Edits to a minibinder against a GyrI-like protein

The target is a GyrI-like small molecule binding protein from Micromonosporaceae.

Target sequence: MTGPVAHGALLLSINYGMFTFRDRWCDAGDDDGARQASRRTVVGASTYQVVAQAMSDRARLTVRVWAVRPASAEPGWDGTHEMELHCPTGEMVADEIAGGSPEVVRLPEPGVYGLRAHWRDRESTHEEIIRAIGDGEAVERLHGKEQFLFDMWRIGPLPPEDDDEEFQEELAHWS

Starting binder sequence: MTREEILAEVARRVDEVLDKAEEMAEDNPNIDVNPMMLNVYLYASENGIPLEEVLEIIQEAKERR

Computed backbone of the complex, before any changes:
């Protein structure tokens, strides 16, 4: 099996128990659909935004981009969920509420992407941090133990947005 | 900073998290705020406030709502 066509990873600072993953062109603002979906499935999406429910102060996000959908989820993860995400430019960022929006990965082309999220060690990392409160070195050693893995693959072109003047204006603004 | 000033900042941060949780609870009133509070716990610990005292501040803030 060939490896991913692109990949990236970041250690993310988590605020309010979540982070957002999106194309840079899509607004970072509140997206109720993605946020509410994430409460049901840990990681959830709307059209332009993915939200993940995290439980530690610094979690690791890895993104792998594949030429075709991987037939099965990666073994050894606590849970998985599949969703779709529209990616108008292919520059994928994660929002850190107190920081910027660092790039995680560059997709080989724009499009509608399938995404299989995996997560592990959410609850156990939270419990270990609570037990380690007061010991900053112990807390620091737990950074990145909570992990998210997003496998992505292109499923088609962006749909025409003939009736969505606001979306077309946003694309023009960024070009 | 004095201890009083540190406790006031902890209380402010607790209220910030509870306000955010209320905004997020439109369709799910049973949101678990403990993961959302984690950075408040860490801030307090770095400034000498034990976790038990932060939990009391959280409880008092919830009761005011």
């Amino acid at each position: 099996m060939t490896g991913p066509v692109a990949h990236g990873a970041l250690l993310l600072s988590i605020n309010y128990g979540m982070f957002t993953f999106r194309d840079r062109w899509c607004d970072a603002g509140d997206d109720d659909g993605a946020r509410q979906a994430s409460r049901r499935t840990v990681v959830g999406a709307s059209t332009y935004q993915v939200v993940a429910q995290a439980m530690s102060d610094r979690a690791r996000l890895t993104v792998r981009v594949w030429a075709v959908r991987p037939a099965s989820a990666e073994p050894g993860w606590d849970g998985t969920h599949e969703m779709e995400l529209h990616c108008p430019t292919g520059e994928m960022v994660a929002d850190e509420i107190a920081g910027g929006s660092p790039e995680v990965v560059r997709l080989p082309e724009p499009g509608v992407y399938g995404l299989r999220a995996h997560w592990r060690d959410r609850e156990s990392t939270h419990e270990e941090i609570i037990r380690a409160i007061g010991d900053g070195e112990a807390v620091e050693r737990l950074h990145g133990k909570e992990q998210f893995l997003f496998d992505m693959w292109r499923i088609g072109p962006l749909p025409p947005e003939d009736d969505d003047e606001e979306f077309q204006e946003e694309l023009a603004h960024w070009s | 900073m004095t201890r009083e000033e540190i406790l006031a900042e902890v209380a402010r941060r607790v209220d910030e998290v509870l306000d955010k949780a209320e905004e997020m609870a439109e369709d799910n009133p049973n949101i678990d705020v403990n993961p959302m509070m984690l950075n408040v716990y860490l801030y307090a610990s770095e400034n000498g406030i034990p976790l038990e005292e932060v939990l009391e501040i959280i409880q008092e803030a919830k009761e005011r709502r």

All structures and binding outcomes here are computed, and none has been tested by experiment.

The first candidate, p.Glu16Met, is predicted to behave as a binder equivalent to the starting design. Glutamate and methionine at this helix 1 position both only graze target Tyr16, so exchanging a charge for a hydrophobic side chain appears to matter little. The starting design remains the incumbent.

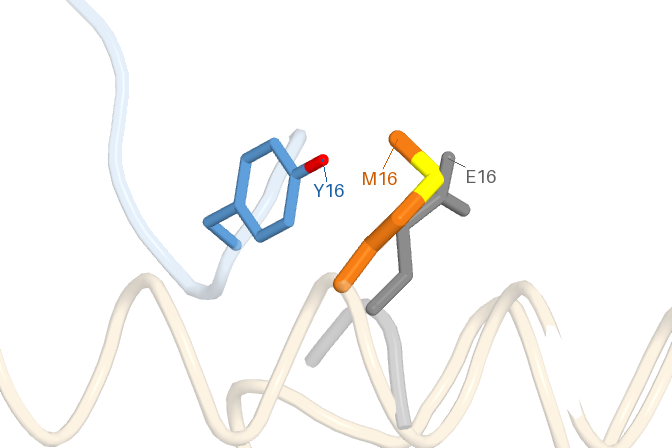
Binder edit p.Glu16Met beside target Tyr16, with the old side chain gray, the new one orange and target residues blue. Only one of the repeated predictions is pictured each time, with dashes for its possible hydrogen bonds; the text goes by what most predictions agree on, which may be fewer bonds.

The modelled interface after p.Asn34Glu is plausibly more stable. In helix 2, the binder's asparagine hardly reaches target His126, whereas the longer glutamate rests against it and forms a hydrogen bond. Added reach and a good hydrogen bond acceptor may explain the gain. This candidate becomes the incumbent.

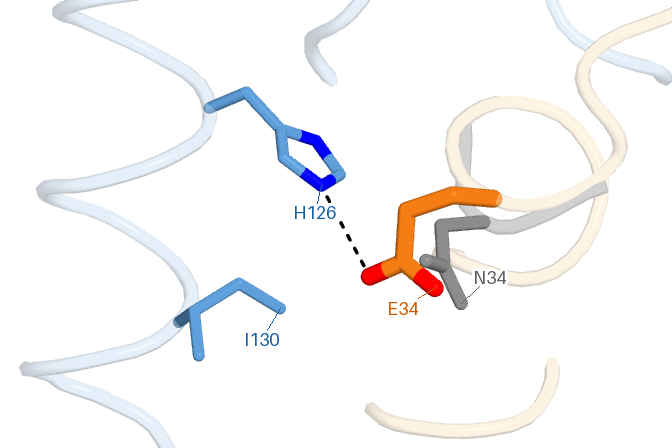
Binder edit p.Asn34Glu with target His126 and Ile130.

What p.Ile31Pro produces is weaker predicted binding. Binder Ile31, in the loop after helix 1, lies against target Arg39, while proline keeps no consistent contact. Proline probably cannot reach the arginine's long side chain, and it also restricts the backbone. The edit is discarded.

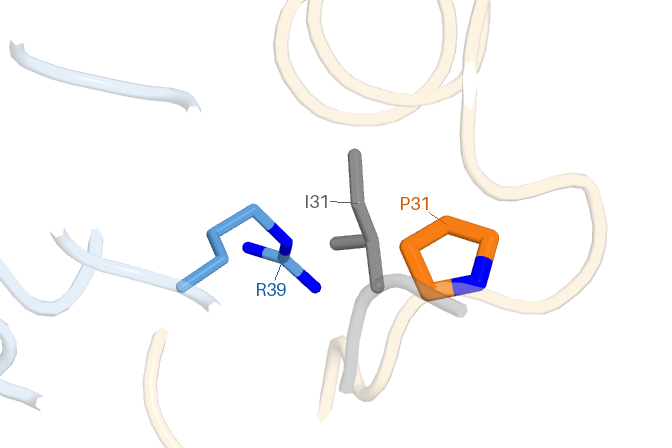
Binder edit p.Ile31Pro with target Arg39.

In the models, the p.Val17Ala + p.Ser45Ala variant seems to bind much less strongly than the incumbent. Binder residue 17 still touches target Tyr16, but removing the hydroxyl at 45 in helix 2 eliminates a hydrogen bond to the target's Gly134 backbone. Binder Glu34 also loses target His126, and binder Asn39 its bond to the target's Ile14 backbone. The blame cannot be apportioned, and neither edit is kept.

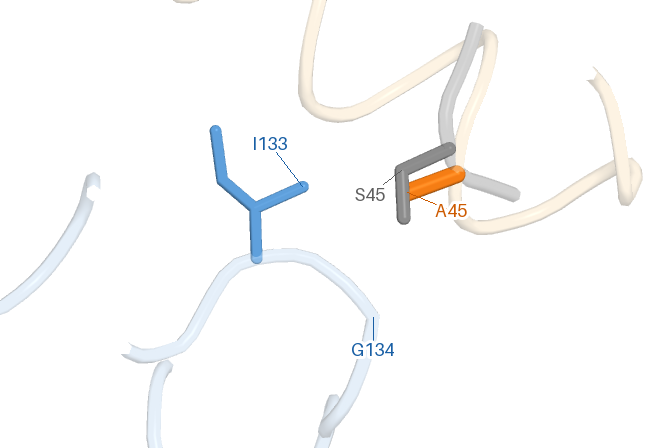
Binder edit p.Ser45Ala with target Ile133 and Gly134.

Versus the incumbent, p.Asp32Ser + p.Leu51Val is predicted to be by far the weaker binder. Loop position 32 of the binder has no lasting target contact with either side chain, and valine at 51 in helix 3 still meets target Ile133, as leucine does. The contacts do not explain the drop. Both edits are dropped.

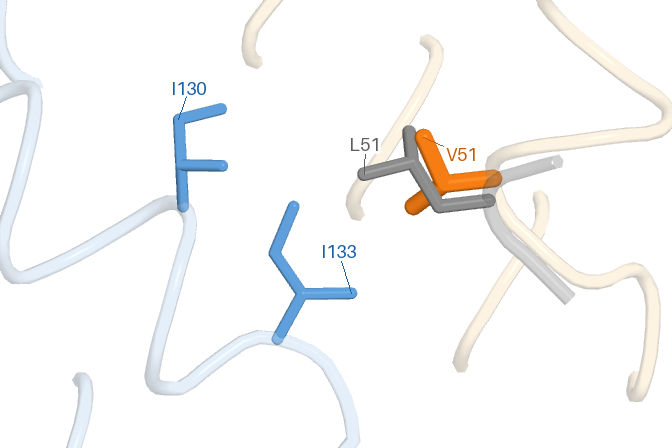
Binder edit p.Leu51Val with target Ile130 and Ile133.

Variant p.Tyr41Lys + p.Asn47Gln behaves in the models as an improved binder. In helix 2, the binder's tyrosine lies on target Ile130 and Ile133, which lysine only brushes, and position 47 stays clear of the target. Binder Ser45 gains contact with target Ile133, while binder Glu34 loses its hydrogen bond to target His126. These changes offer no clear reason for the gain, and neither edit can be credited alone. Both enter the incumbent.

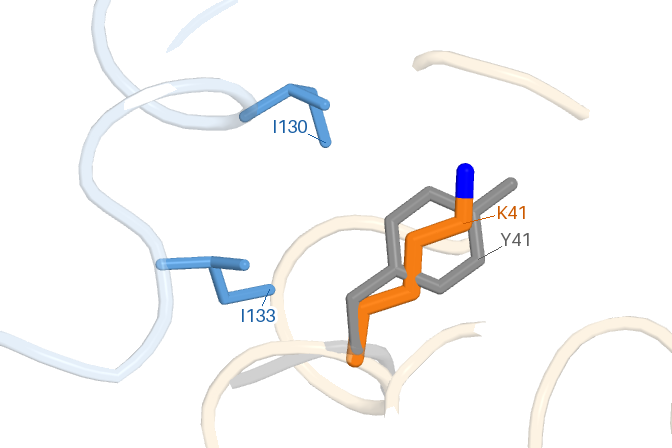
Binder edit p.Tyr41Lys with target Ile130 and Ile133.

The predicted interface after p.Glu26Arg + p.Leu42Val is plausibly less stable. Arginine at binder position 26 removes a like-charge approach to target Asp32, although binder Asp27 acquires one. In helix 2, binder Leu42 sits against target Asp57, Ile133 and Val139, whereas the shorter valine makes only glancing contacts and misses Val139. Looser packing is a likely cause, though not an isolated one. The incumbent stands.

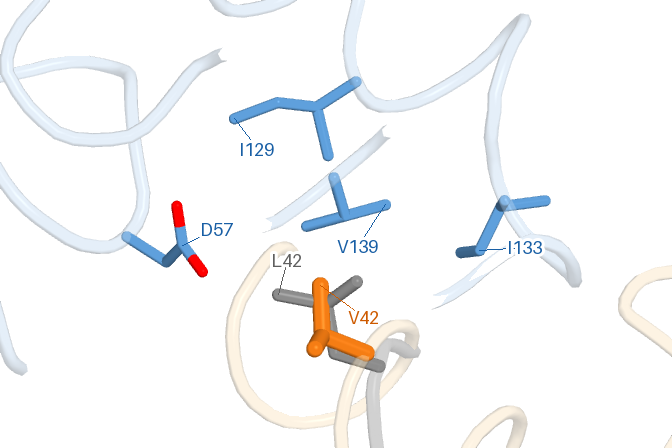
Binder edit p.Leu42Val with target Asp57, Ile129, Ile133 and Val139.

With p.Asp32Pro, the result is weaker computed binding. Neither residue at this binder loop position holds on to the target, and binder Met24 even gains a backbone hydrogen bond with target Gln36. The contacts leave the loss unexplained, although both replacements tried here would fit a role for aspartate in shaping the loop. The edit is not retained.

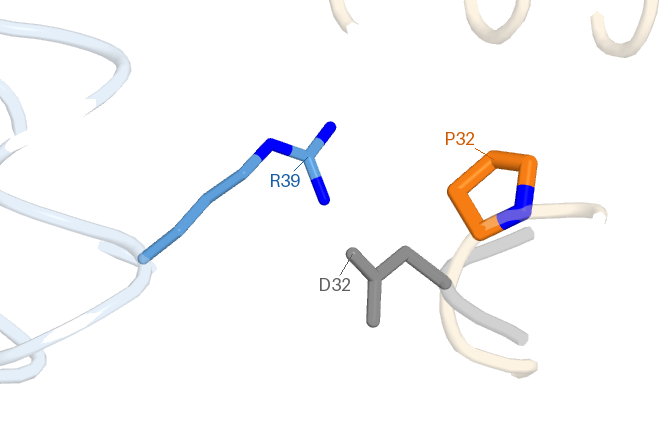
Binder edit p.Asp32Pro with target Arg39.

It seems from the prediction that p.Leu38Phe binds far less strongly than the incumbent. Binder Leu38, in helix 2, nestles among target Ser56, Asp57, His126 and Ile129. With phenylalanine, the binder cannot be placed reliably on the target, which suggests that a rigid aromatic ring is too bulky for this space. Leucine stays.

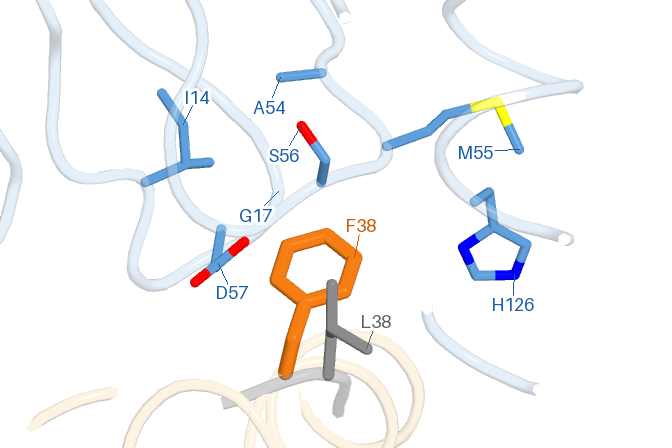
Binder edit p.Leu38Phe with target residues including Ser56, Asp57 and His126.

Against the incumbent, p.Pro35Val + p.Met36Val is probably the weaker binder in the models. The new helix 2 valines keep the old partners, target Met55 and Tyr16 respectively. Elsewhere, binder Val17 loses target Tyr16, and binder Leu42 trades target Ile133 for Ile129. Valine's branched side chain suits helices poorly and may shift the binder slightly. Neither edit is carried forward.

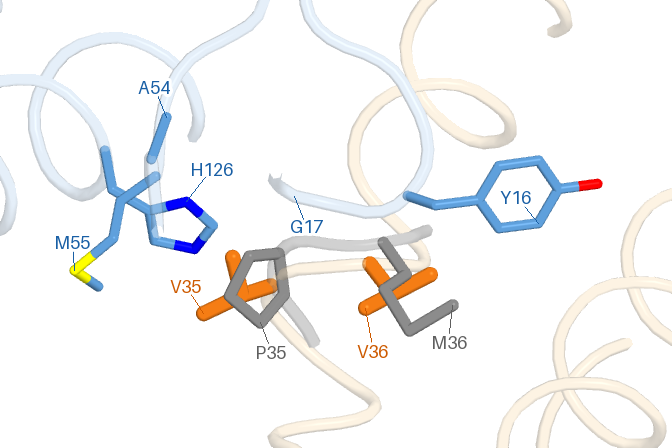
Binder edits p.Pro35Val + p.Met36Val with target residues including Tyr16 and Met55.

Variant p.Asn39Glu + p.Leu55Phe is predicted to behave as a compromised binder. Binder Asn39, in helix 2, hydrogen bonds to the backbone of target Ile14, while glutamate merely skims target Ile14, Asn15 and Tyr16. Unlike an amide, a charged carboxylate cannot donate a hydrogen bond, which may account for the loss. Binder position 55 in helix 3 stays off the target, but an indirect effect is possible. The incumbent is unchanged.

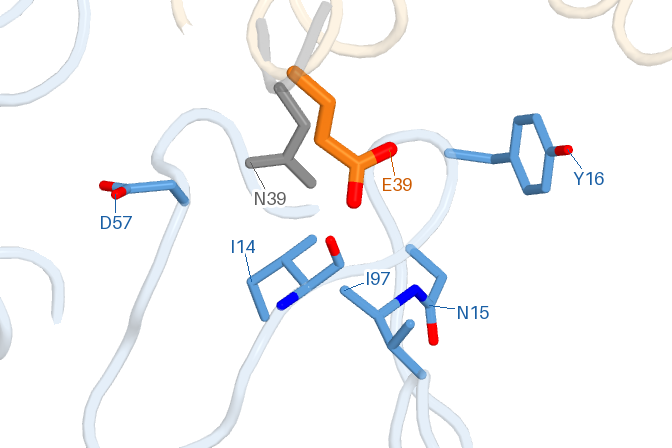
Binder edit p.Asn39Glu with target residues including Ile14, Asn15 and Tyr16.

The computed interface after p.Glu16Gln + p.Met36Tyr is plausibly much less stable. Binder position 16 remains marginal. Tyrosine at 36 keeps methionine's contact with target Tyr16, reaches target Gly17 and hydrogen bonds to target Arg39. However, binder Val17 and Pro35 lose target Tyr16 and Met55 respectively, so the ring may gain its contacts by displacing its neighbours. Both edits are set aside.

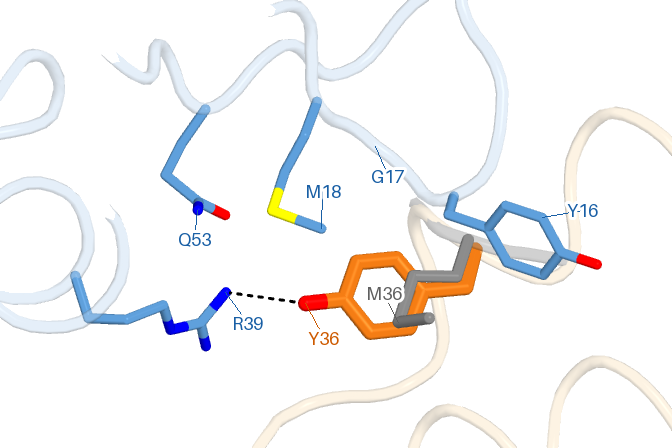
Binder edit p.Met36Tyr with target residues including Tyr16, Gly17 and Arg39.

What p.Ser45Met produces is much weaker predicted binding. Binder Ser45 touches target Ile133 and hydrogen bonds to the target's Gly134 backbone. Methionine lies against both residues but loses the bond. The earlier alanine also lacks that bond, so the hydroxyl appears to matter more than added hydrophobic surface. Serine is retained.

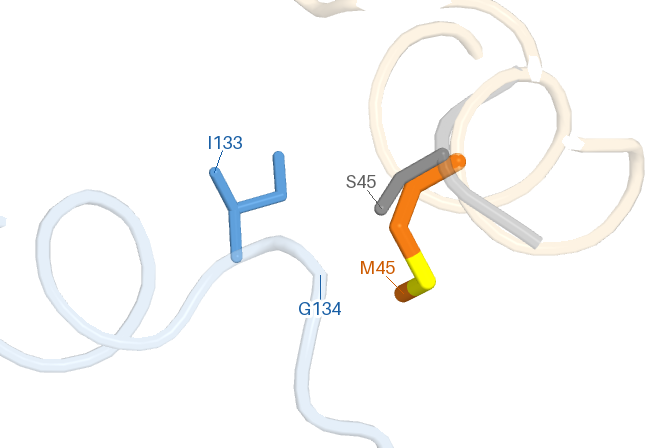
Binder edit p.Ser45Met with target Ile133 and Gly134.

The p.Glu26Gly + p.Leu38Tyr variant seems, by computation, to bind far less strongly than the incumbent. No dependable placement emerges, so the new contacts cannot be read. Glycine removes a binder charge near target Asp32 but may loosen helix 1, and tyrosine probably crowds the space filled by binder Leu38, as inferred for phenylalanine. Neither edit is adopted.

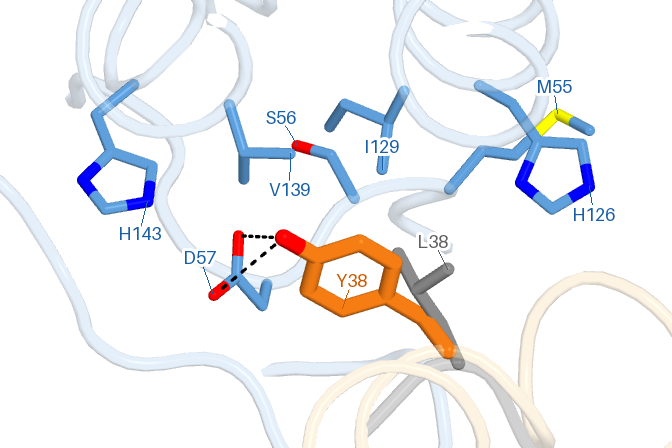
Binder edit p.Leu38Tyr with target residues including Ser56, Asp57, His126 and Ile129.

Versus the incumbent, p.Glu26Ala + p.Leu38Phe is expected to be a much weaker binder. Its position on the target is again uncertain. Phenylalanine at binder position 38 has this effect by itself, and removing the charge near target Asp32 with a helix-friendly alanine does not rescue it. The incumbent stays.

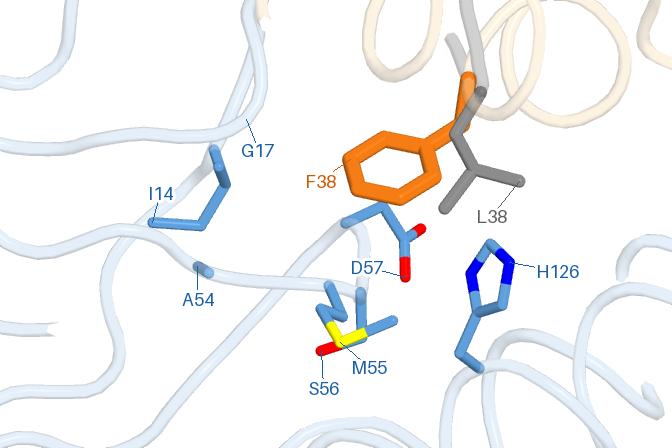
Binder edit p.Leu38Phe with target residues including Met55, Ser56, Asp57 and His126.

Variant p.Lys20Leu + p.Met24Asp behaves as an improved binder in the prediction. In helix 1, leucine keeps lysine's contact with target Tyr16 and adds target Arg35. Binder Met24 rests on target Met18 and Arg35, whereas aspartate gives up Met18, forms salt bridges with target Arg35 and Arg39, and hydrogen bonds to target Gln36. Binder Asn28 also gains hydrogen bonds to Gln36. These gains plausibly outweigh the approach of binder Asp24 and Asp27 to the like-charged target Asp32, and the loss of target Ile133 by binder Leu42 and Ser45. The edits, whose effects are not separated, both enter the incumbent.

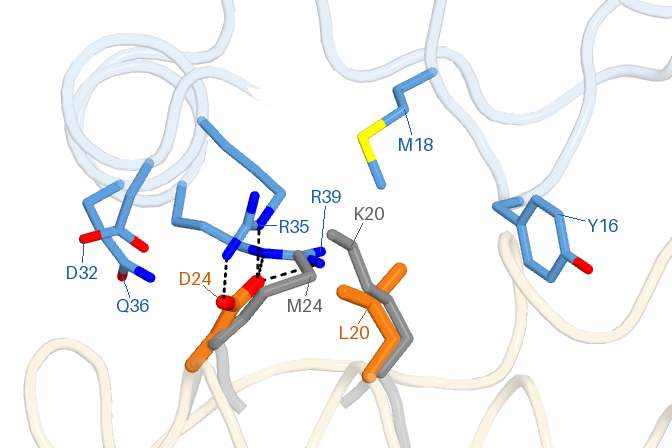
Binder edits p.Lys20Leu + p.Met24Asp, with the old binder laid onto the new pose, beside target Tyr16, Met18, Asp32, Arg35, Gln36 and Arg39.

The best design overall carries p.Lys20Leu + p.Met24Asp + p.Asn34Glu + p.Tyr41Lys + p.Asn47Gln. It is predicted to bind far better than the starting design, and its interface is modelled with confidence.

Final binder sequence: MTREEILAEVARRVDEVLDLAEEDAEDNPNIDVEPMMLNVKLYASEQGIPLEEVLEIIQEAKERR

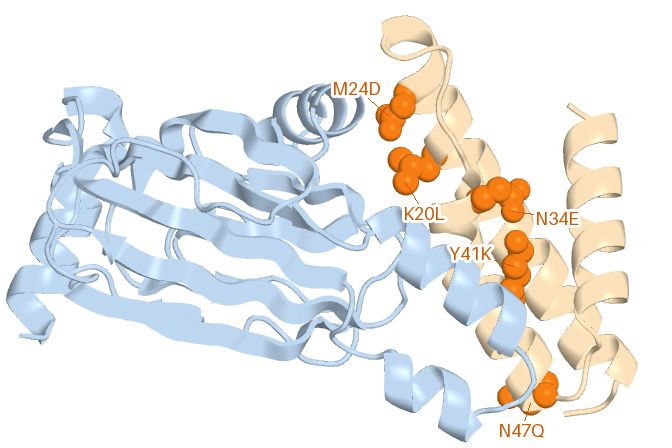
The whole final complex, with the target pale blue, the binder pale orange and side chains that differ from the start as orange spheres.

On helix 1 and the following loop, the predictions favor hydrophobic binder residues at 17 and 20 against target Tyr16, an aspartate at 24 facing target Arg35 and Arg39, and isoleucine at 31 against Arg39. The evidence for 17, 20 and 24 comes only from paired edits. Glutamate at binder position 34 helps when introduced, although its contact with target His126 does not persist.

On helix 2, the clearest predicted needs are leucine at 38, among target Ser56, Asp57, His126 and Ile129, and a small hydroxyl side chain at 45 for the target's Gly134 backbone. Paired edits also favor keeping binder Pro35 on target Met55, Met36 on target Tyr16, the Asn39 amide at the target's Ile14 backbone, Leu42 on target Val139 and, in helix 3, Leu51 on target Ile133. The predictions argue against aromatic rings at binder position 38 and probably 36, methionine at 45, and proline at 31 or 32.